# Fitting a helical minibinder to a halobacterial phosphohydrolase

The surface covered by this minibinder is a patchwork of loops and helices, with aromatic side chains set among glycines and charged residues. It belongs to a metal-dependent phosphohydrolase from Halobacteria. The binder has 65 residues, folded into three helices.

Target sequence: MVDSQAGSGRIETYSGCGFDVFDPDPDDVRLLDIAAGLAHACRFGGHCRRFYSVAHHSIHVSRELPADSPRLQLLGLLHDAGEAYVGDVPRPLKARFESFERVEERVLDAVWTAFDIEPPTDDEWDRVMAADDRLLAYEADRILEDGSWAGRAPDLEYDLRSDSFDAIRERFVSRGEALLAEL

Starting binder sequence: MSAGEEWRLLRRQPPANPELRQLYLQELDRLEALAYAMLRHGEISEEDGRELIRMLRQYIREARQ

The predicted pose of the binder on its target:
Amino acid sequence: MVDSQAGSGRIETYSGCGFDVFDPDPDDVRLLDIAAGLAHACRFGGHCRRFYSVAHHSIHVSRELPADSPRLQLLGLLHDAGEAYVGDVPRPLKARFESFERVEERVLDAVWTAFDIEPPTDDEWDRVMAADDRLLAYEADRILEDGSWAGRAPDLEYDLRSDSFDAIRERFVSRGEALLAEL
Amino acid sequence: MSAGEEWRLLRRQPPANPELRQLYLQELDRLEALAYAMLRHGEISEEDGRELIRMLRQYIREARQ
């Protein structure tokens, strides 16, 4: 008899859904679960001077992208959705162990399918990553002790103050729903 | 920004704030569990999987001290 608990890679999400990170099913993807997973994840591996979630970061990346492109803003909002299910994987580990990237890519593909979003083109992804890099430099300057390794901080005005898990999760969901409605 | 420099900064010492330190340990425990699951399901080679688990256990030990 096969033990159903032996389903490695299966997790129970915030909404109570089963989700298999190694064989993700778009029907199991929920915007609420992405929001919750990212709202619980602290940026910079928790070395911030105060808690600042990946969800909060993702909202700002979305806002940094062109206001006349709901698609780009949604790609920015969801760019770290794989981390909601797989957890944050530091860049040196991803560089050394190619398997992490493959697992994350499959999860992201399921996310795009679940929301009926065409996967990003290379050009679109470059724009999202550029916005992500700008937010990284701005955030590191303000919430890490030194932060200078992230480059020169751009002149931005995003609010980086701590906010509750519930508040950030709800802001993420509301923004995602609004952007989806505009497609 | 180089991936090596970012990693060094993020893991040099566990966060001083106790709440953030707990979150850091939880993330390492999650990564270790994922590494074992990847091995079990053939998502990573045995050689790479063992190396990854060794590295993660070292990080966890250092963070708990």

All structures here are computed rather than measured, and each effect on binding reflects how a structure prediction model judges the interface. Every design is made from the current lead, initially the starting binder, and compared with it. Edited residues always belong to the binder.

## 1. Met38Lys and Leu52Met

Met38, in the second helix, rests against the target's Phe22, Ser99 and Phe100. Leu52, in the third, meets target Leu93, Phe97 and Phe100. With both replaced, the design is much less likely to bind, by the model, and has no reliable placement. A charge among phenylalanines is a plausible cause, though the edits are not separated.

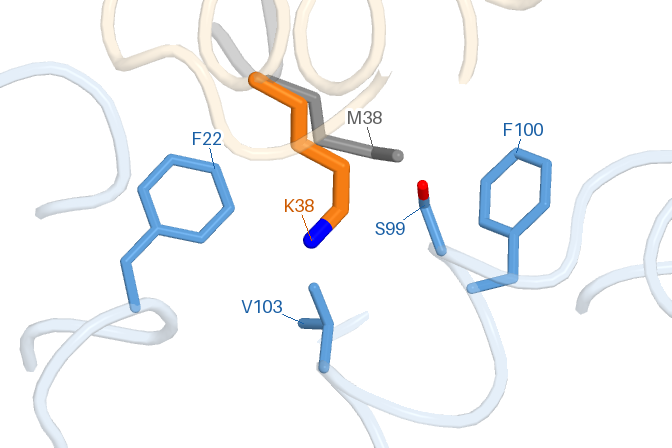
Met38Lys laid onto the earlier pose, with the old side chain gray, the new one orange, and target Phe22, Ser99, Phe100 and Val103 blue. These views use one predicted model apiece and draw its polar contacts as dashes; the text counts only contacts that most of the models share.

## 2. Arg40Tyr, His41Trp and Leu52Trp

Near the end of the second helix, Arg40 touches target Ser8, while His41 hydrogen-bonds to that serine's backbone and contacts Phe22. Leu52 faces the hydrophobic patch around target Phe97. The model finds binding much less likely and cannot settle on a pose. Three large rings may exceed the available room.

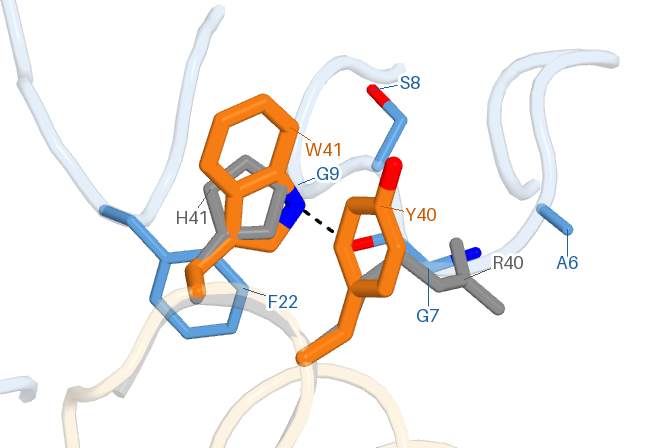
His41Trp and Arg40Tyr near target Gly7, Ser8, Gly9 and Phe22.

## 3. Glu6Val and Ala37Val

Glu6, in the first helix, lies against target Trp149, and Ala37, in the second, against target Ser8 and Phe22. Predicted binding becomes less likely. No dependable contacts emerge, but valine branches close to the backbone and may suit these helices poorly.

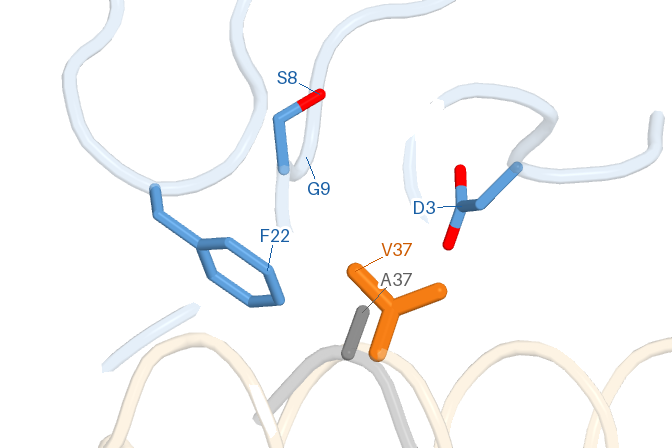
Ala37Val with target Asp3, Ser8, Gly9 and Phe22.

## 4. Leu10Ile and Ala37Val

The same alanine edit is paired with one at Leu10, a first-helix residue that touches target His47 and hydrogen-bonds to it through its own backbone. By the model, this design is less likely to bind, and its position is uncertain. Suspicion falls on the shared Val37, although it is never tested alone.

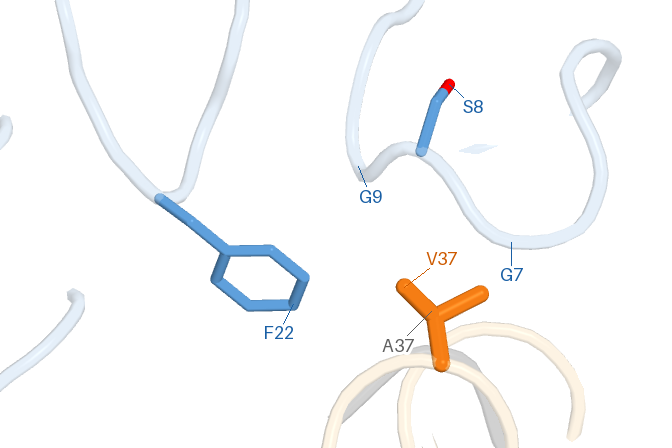
Ala37Val beside target Gly7, Ser8, Gly9 and Phe22.

## 5. Pro14Gly

Pro14, in the loop after the first helix, only grazes target His47. The glycine version is more likely to bind, by the model, and becomes the current lead. Gly14 makes equally little contact, but binder Tyr59 now reaches target Leu93. A more flexible loop may let the helices settle differently.

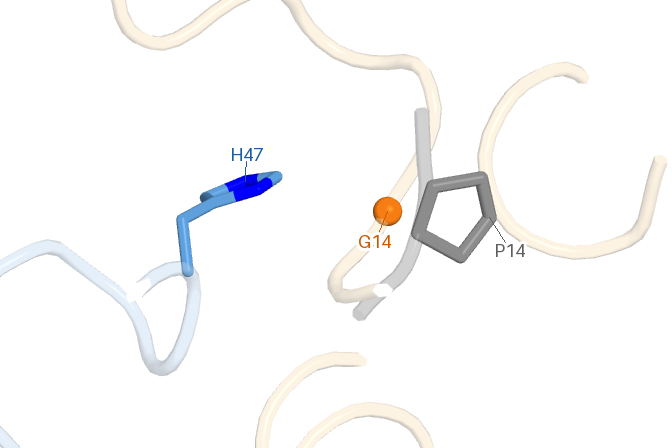
Pro14Gly and target His47.

## 6. Leu20Met, Glu51Arg and Leu56Phe

Leu20, in the second helix, contacts target Gly46, Cys48, Arg50 and Phe51. In the third, Glu51 touches target Phe97 and Leu56 touches target Leu93. The model rates this design much less likely to bind. Met20 and Phe56 keep their partners, but Arg51 lies near target Arg96, and binder Leu52 and Tyr59 both leave target Leu93. Repulsion between the arginines probably contributes.

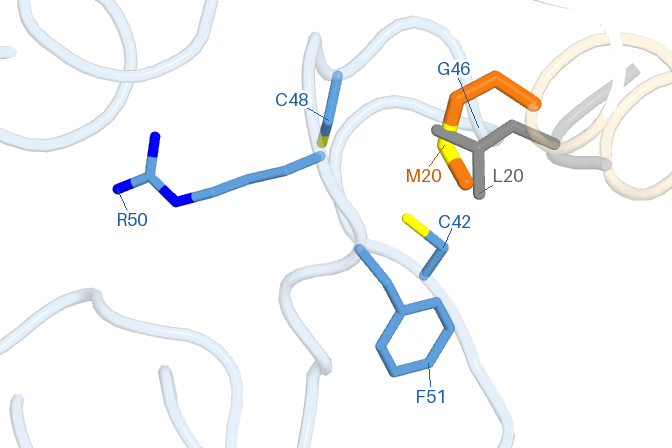
Leu20Met among target Cys42, Gly46, Cys48, Arg50 and Phe51.

## 7. Leu9Met and Leu52Gly

Leu9, in the first helix, leans on target Trp149, while Leu52 spans target Leu93, Phe97 and Phe100. Binding is less likely in the model. Met9 adds target Leu144, but Gly52 scarcely reaches the surface, and binder Asp48, Glu51 and Met55 lose target Phe97. Glycine may loosen the third helix.

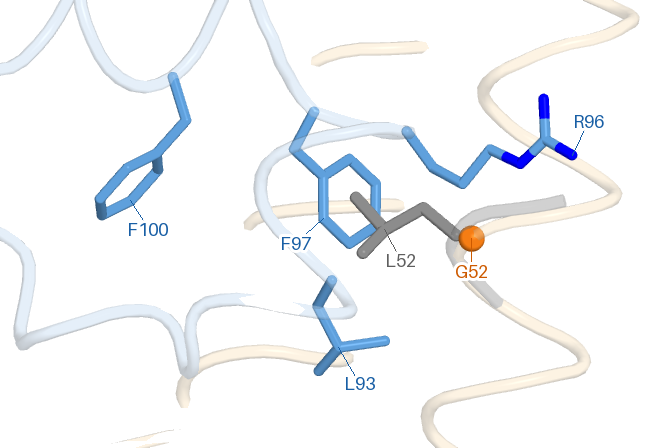
Leu52Gly facing target Leu93, Arg96, Phe97 and Phe100.

## 8. Met1Phe

The terminal Met1 touches target Trp149. With phenylalanine there, the design is about as likely to bind, by the model, and the current lead stays. Phe1 keeps that contact and adds target Ala150, but extra packing at a presumably mobile chain end may be worth little.

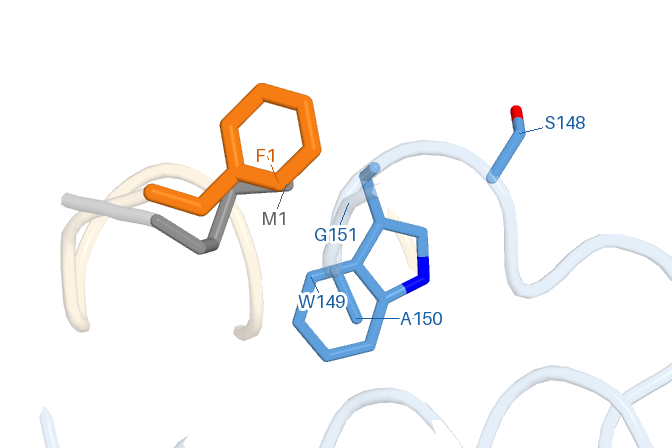
Met1Phe near target Ser148, Trp149, Ala150 and Gly151.

## 9. Ala37Pro, Asp48Pro and Glu51His

Ala37 sits against target Gly7, Ser8 and Phe22. In the third helix, Asp48 forms a salt bridge with target Arg96 and, like Glu51, touches target Phe97. The prediction is that binding is much less likely, with no trustworthy pose. Proline lacks the backbone hydrogen a helix needs, so two helices may be distorted, and the acidic partner for target Arg96 is gone too.

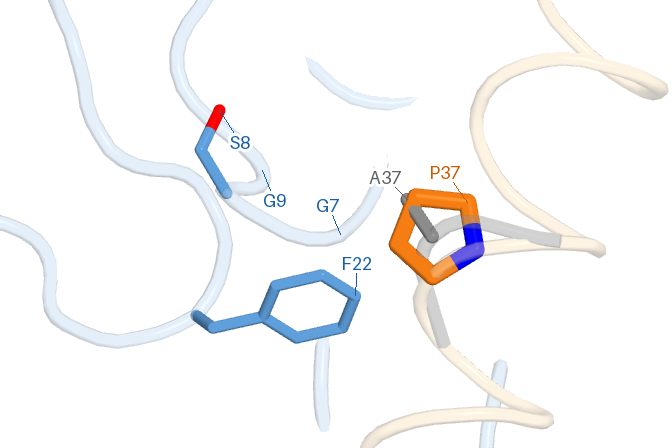
Ala37Pro with target Gly7, Ser8, Gly9 and Phe22.

## 10. Glu6Asp, Trp7Val and Asp48Trp

On the first helix, Glu6 meets target Trp149 and Trp7 meets target Pro92. Asp48 pairs with target Arg96 beside Phe97. This combination is less likely to bind, by the model. Val7 and Trp48 still touch target Pro92 and Phe97 respectively, but Asp6 has no consistent partner and the salt bridge disappears. Either loss could matter.

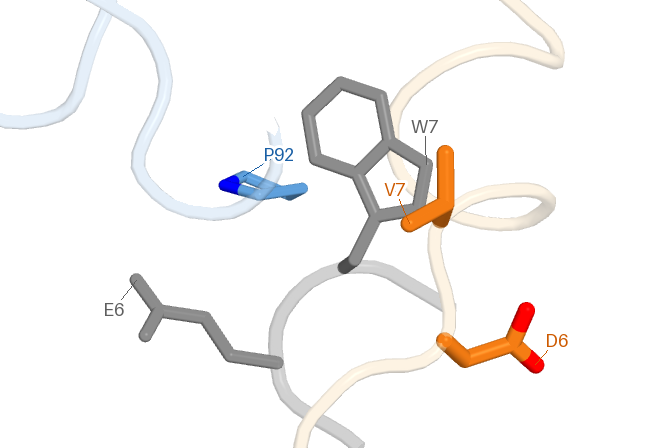
Glu6Asp and Trp7Val near target Pro92, with the old binder laid onto the new pose.

## 11. Leu10Ile, Glu27Asn and Leu52Ala

The backbone of Leu10 hydrogen-bonds to target His47, and Glu27, in the second helix, bonds to the backbone of target Asp88. Leu52 covers target Leu93, Phe97 and Phe100. The model judges binding more likely, and all three edits join the current lead.

Ile10 just brushes target Trp149, Asn27 keeps the hydrogen bond and also presses against target Asp88, and Ala52 retains both phenylalanines. Binder Arg30 and Leu31 gain target Gly87. Removing a negative charge near an aspartate may help the second helix seat, while alanine, unlike glycine, should keep the third helix firm.

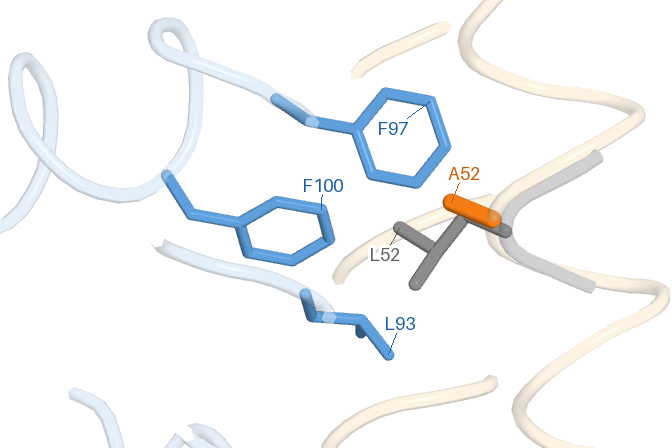
Leu52Ala facing target Leu93, Phe97 and Phe100.

## 12. Trp7Tyr and Pro15Phe

In the current lead, Trp7 only skims target Phe44 and His47, while the loop residue Pro15 rests on target Gly46 and His47. The edited design is more likely to bind, by the model, and takes over as the current lead. Tyr7 lies against target Pro90 and Pro92, Phe15 keeps the loop's contacts, and binder Glu6 gains a salt bridge with target Arg91. Aromatic rings pack well against proline and exposed backbone, so either edit could contribute.

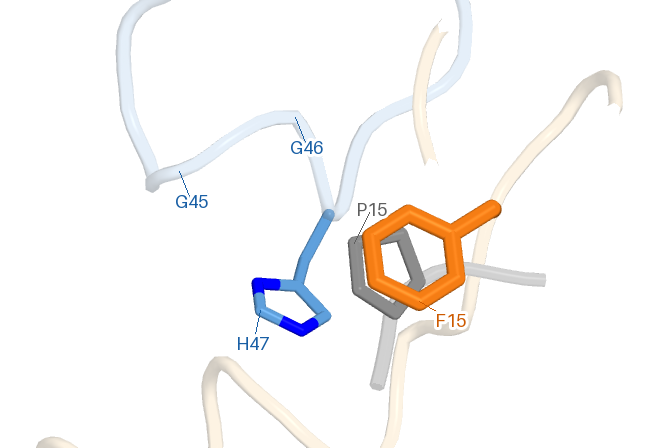
Pro15Phe beside target Gly45, Gly46 and His47.

## 13. Gln22Glu and His41Arg

Gln22, in the second helix, has no lasting contact, and His41 touches target Phe22. The modelled likelihood of binding is essentially unchanged, and neither edit is kept. Glu22 remains unengaged and Arg41 still meets the target's ring, which may explain the tolerance.

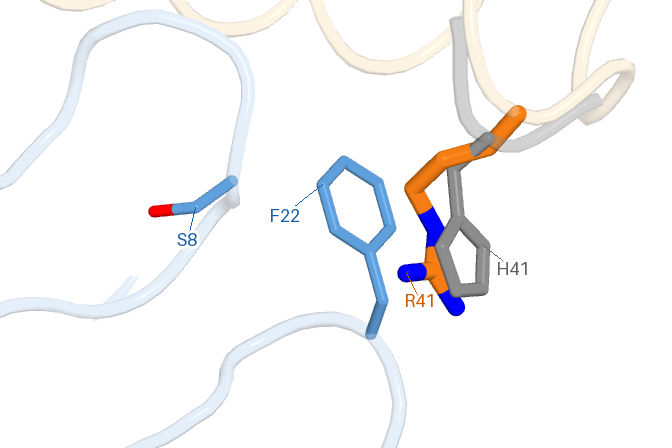
His41Arg with target Ser8 and Phe22.

## 14. Leu9Val and Ala35Phe

Leu9 contacts target Trp149, and Ala35, in the second helix, is just within reach of target Phe100. By the model, binding becomes less likely. Val9 keeps its partner and Phe35 engages target Leu93 and Phe100, but binder Ala52 loses target Phe100 and binder Gln13 loses target His47. The added ring may displace existing packing, or valine may weaken the first helix.

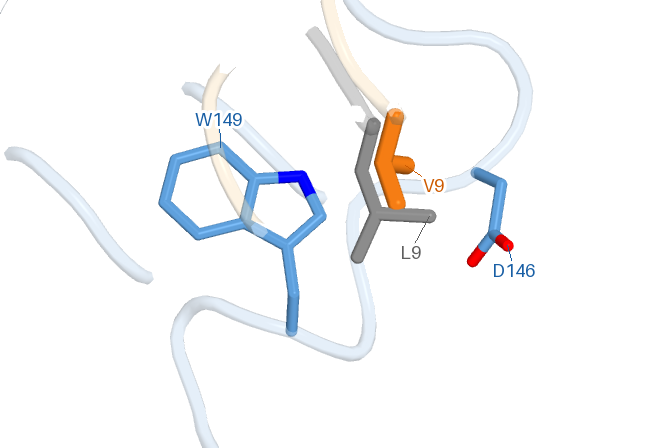
Leu9Val near target Asp146 and Trp149.

## 15. Glu6Asp, Phe15Ser and His41Gly

Glu6 engages target Arg91 and Trp149, Phe15 covers target Gly46 and His47, and His41 meets target Phe22. Shortening all three leaves a design much less likely to bind, by the model. Asp6 and Ser15 hold no stable contacts, and Gly41 merely grazes target Gly7. The cost probably comes from weakening several separate anchors together.

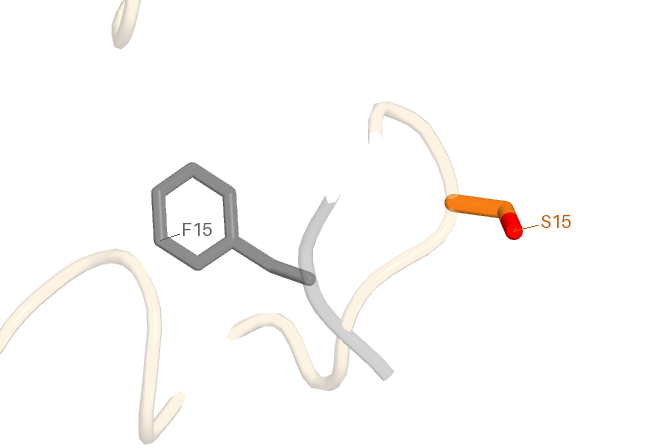
Phe15Ser with the old binder laid onto the new pose and no target residue near enough to draw.

## 16. Glu6Met, Phe15Leu and Ala37Tyr

Glu6 again starts against target Arg91 and Trp149, and Phe15 against target Gly46 and His47. Ala37 touches target Gly7 and Phe22. The model considers this design much less likely to bind. Met6 keeps the tryptophan contact but cannot form the salt bridge, and Leu15 finds no regular partner. Tyr37 meets target Ser8, Gly9 and Phe22, apparently without making up for those losses.

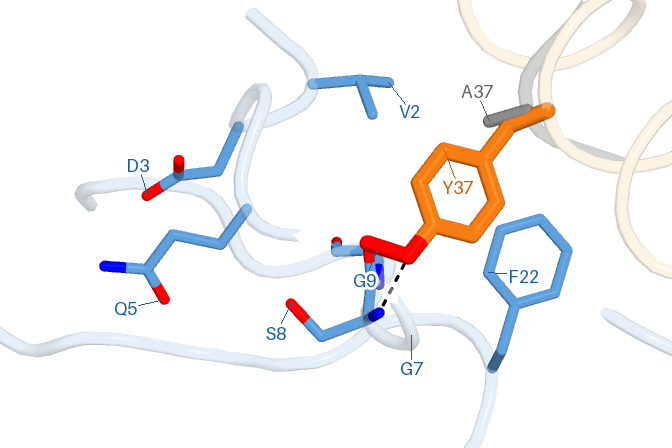
Ala37Tyr among target residues including Gly7, Ser8, Gly9 and Phe22.

## What the target wants from a binder

Design 12 is the overall best, and by the model it is much more likely to bind than the start. It carries Trp7Tyr, Leu10Ile, Pro14Gly, Pro15Phe, Glu27Asn and Leu52Ala, of which only Pro14Gly is tested alone.

Final binder sequence: MSAGEEYRLIRRQGFANPELRQLYLQNLDRLEALAYAMLRHGEISEEDGREAIRMLRQYIREARQ

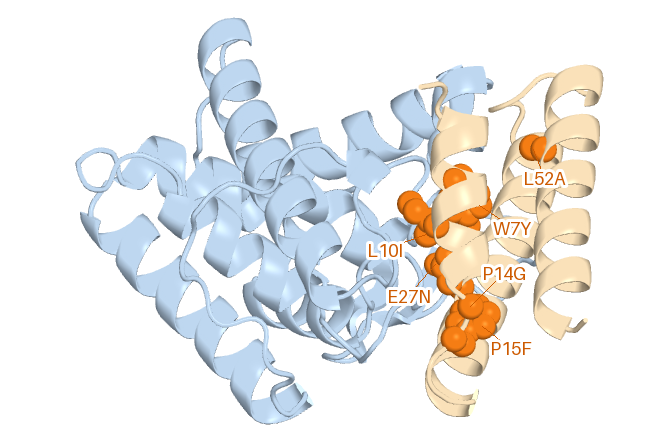
The final complex, with the target pale blue, the binder pale orange and the side chains that differ from the start as orange spheres.

The predictions favor a hydrophobic face, with binder Leu34, Met38, Ala52, Met55 and Tyr59 together covering target Phe22, Leu93, Phe97 and Phe100. They also favor rings at binder positions 7 and 15, against the target's Pro90–Pro92 stretch and His47 loop respectively, with a flexible glycine at binder position 14. Among polar groups, the preferred design has neutral Asn27 beside target Asp88, and Glu6, Glu43 and Glu51 opposite target Arg91, Arg106 and Arg96.

The cautions rest on combined edits and are therefore tentative. The predictions disfavor anything tried in place of the binder's small Ala37 or acidic Glu6, positive charge at positions 38 and 51, loss of the ring at 15, and proline or glycine within the contacting helices.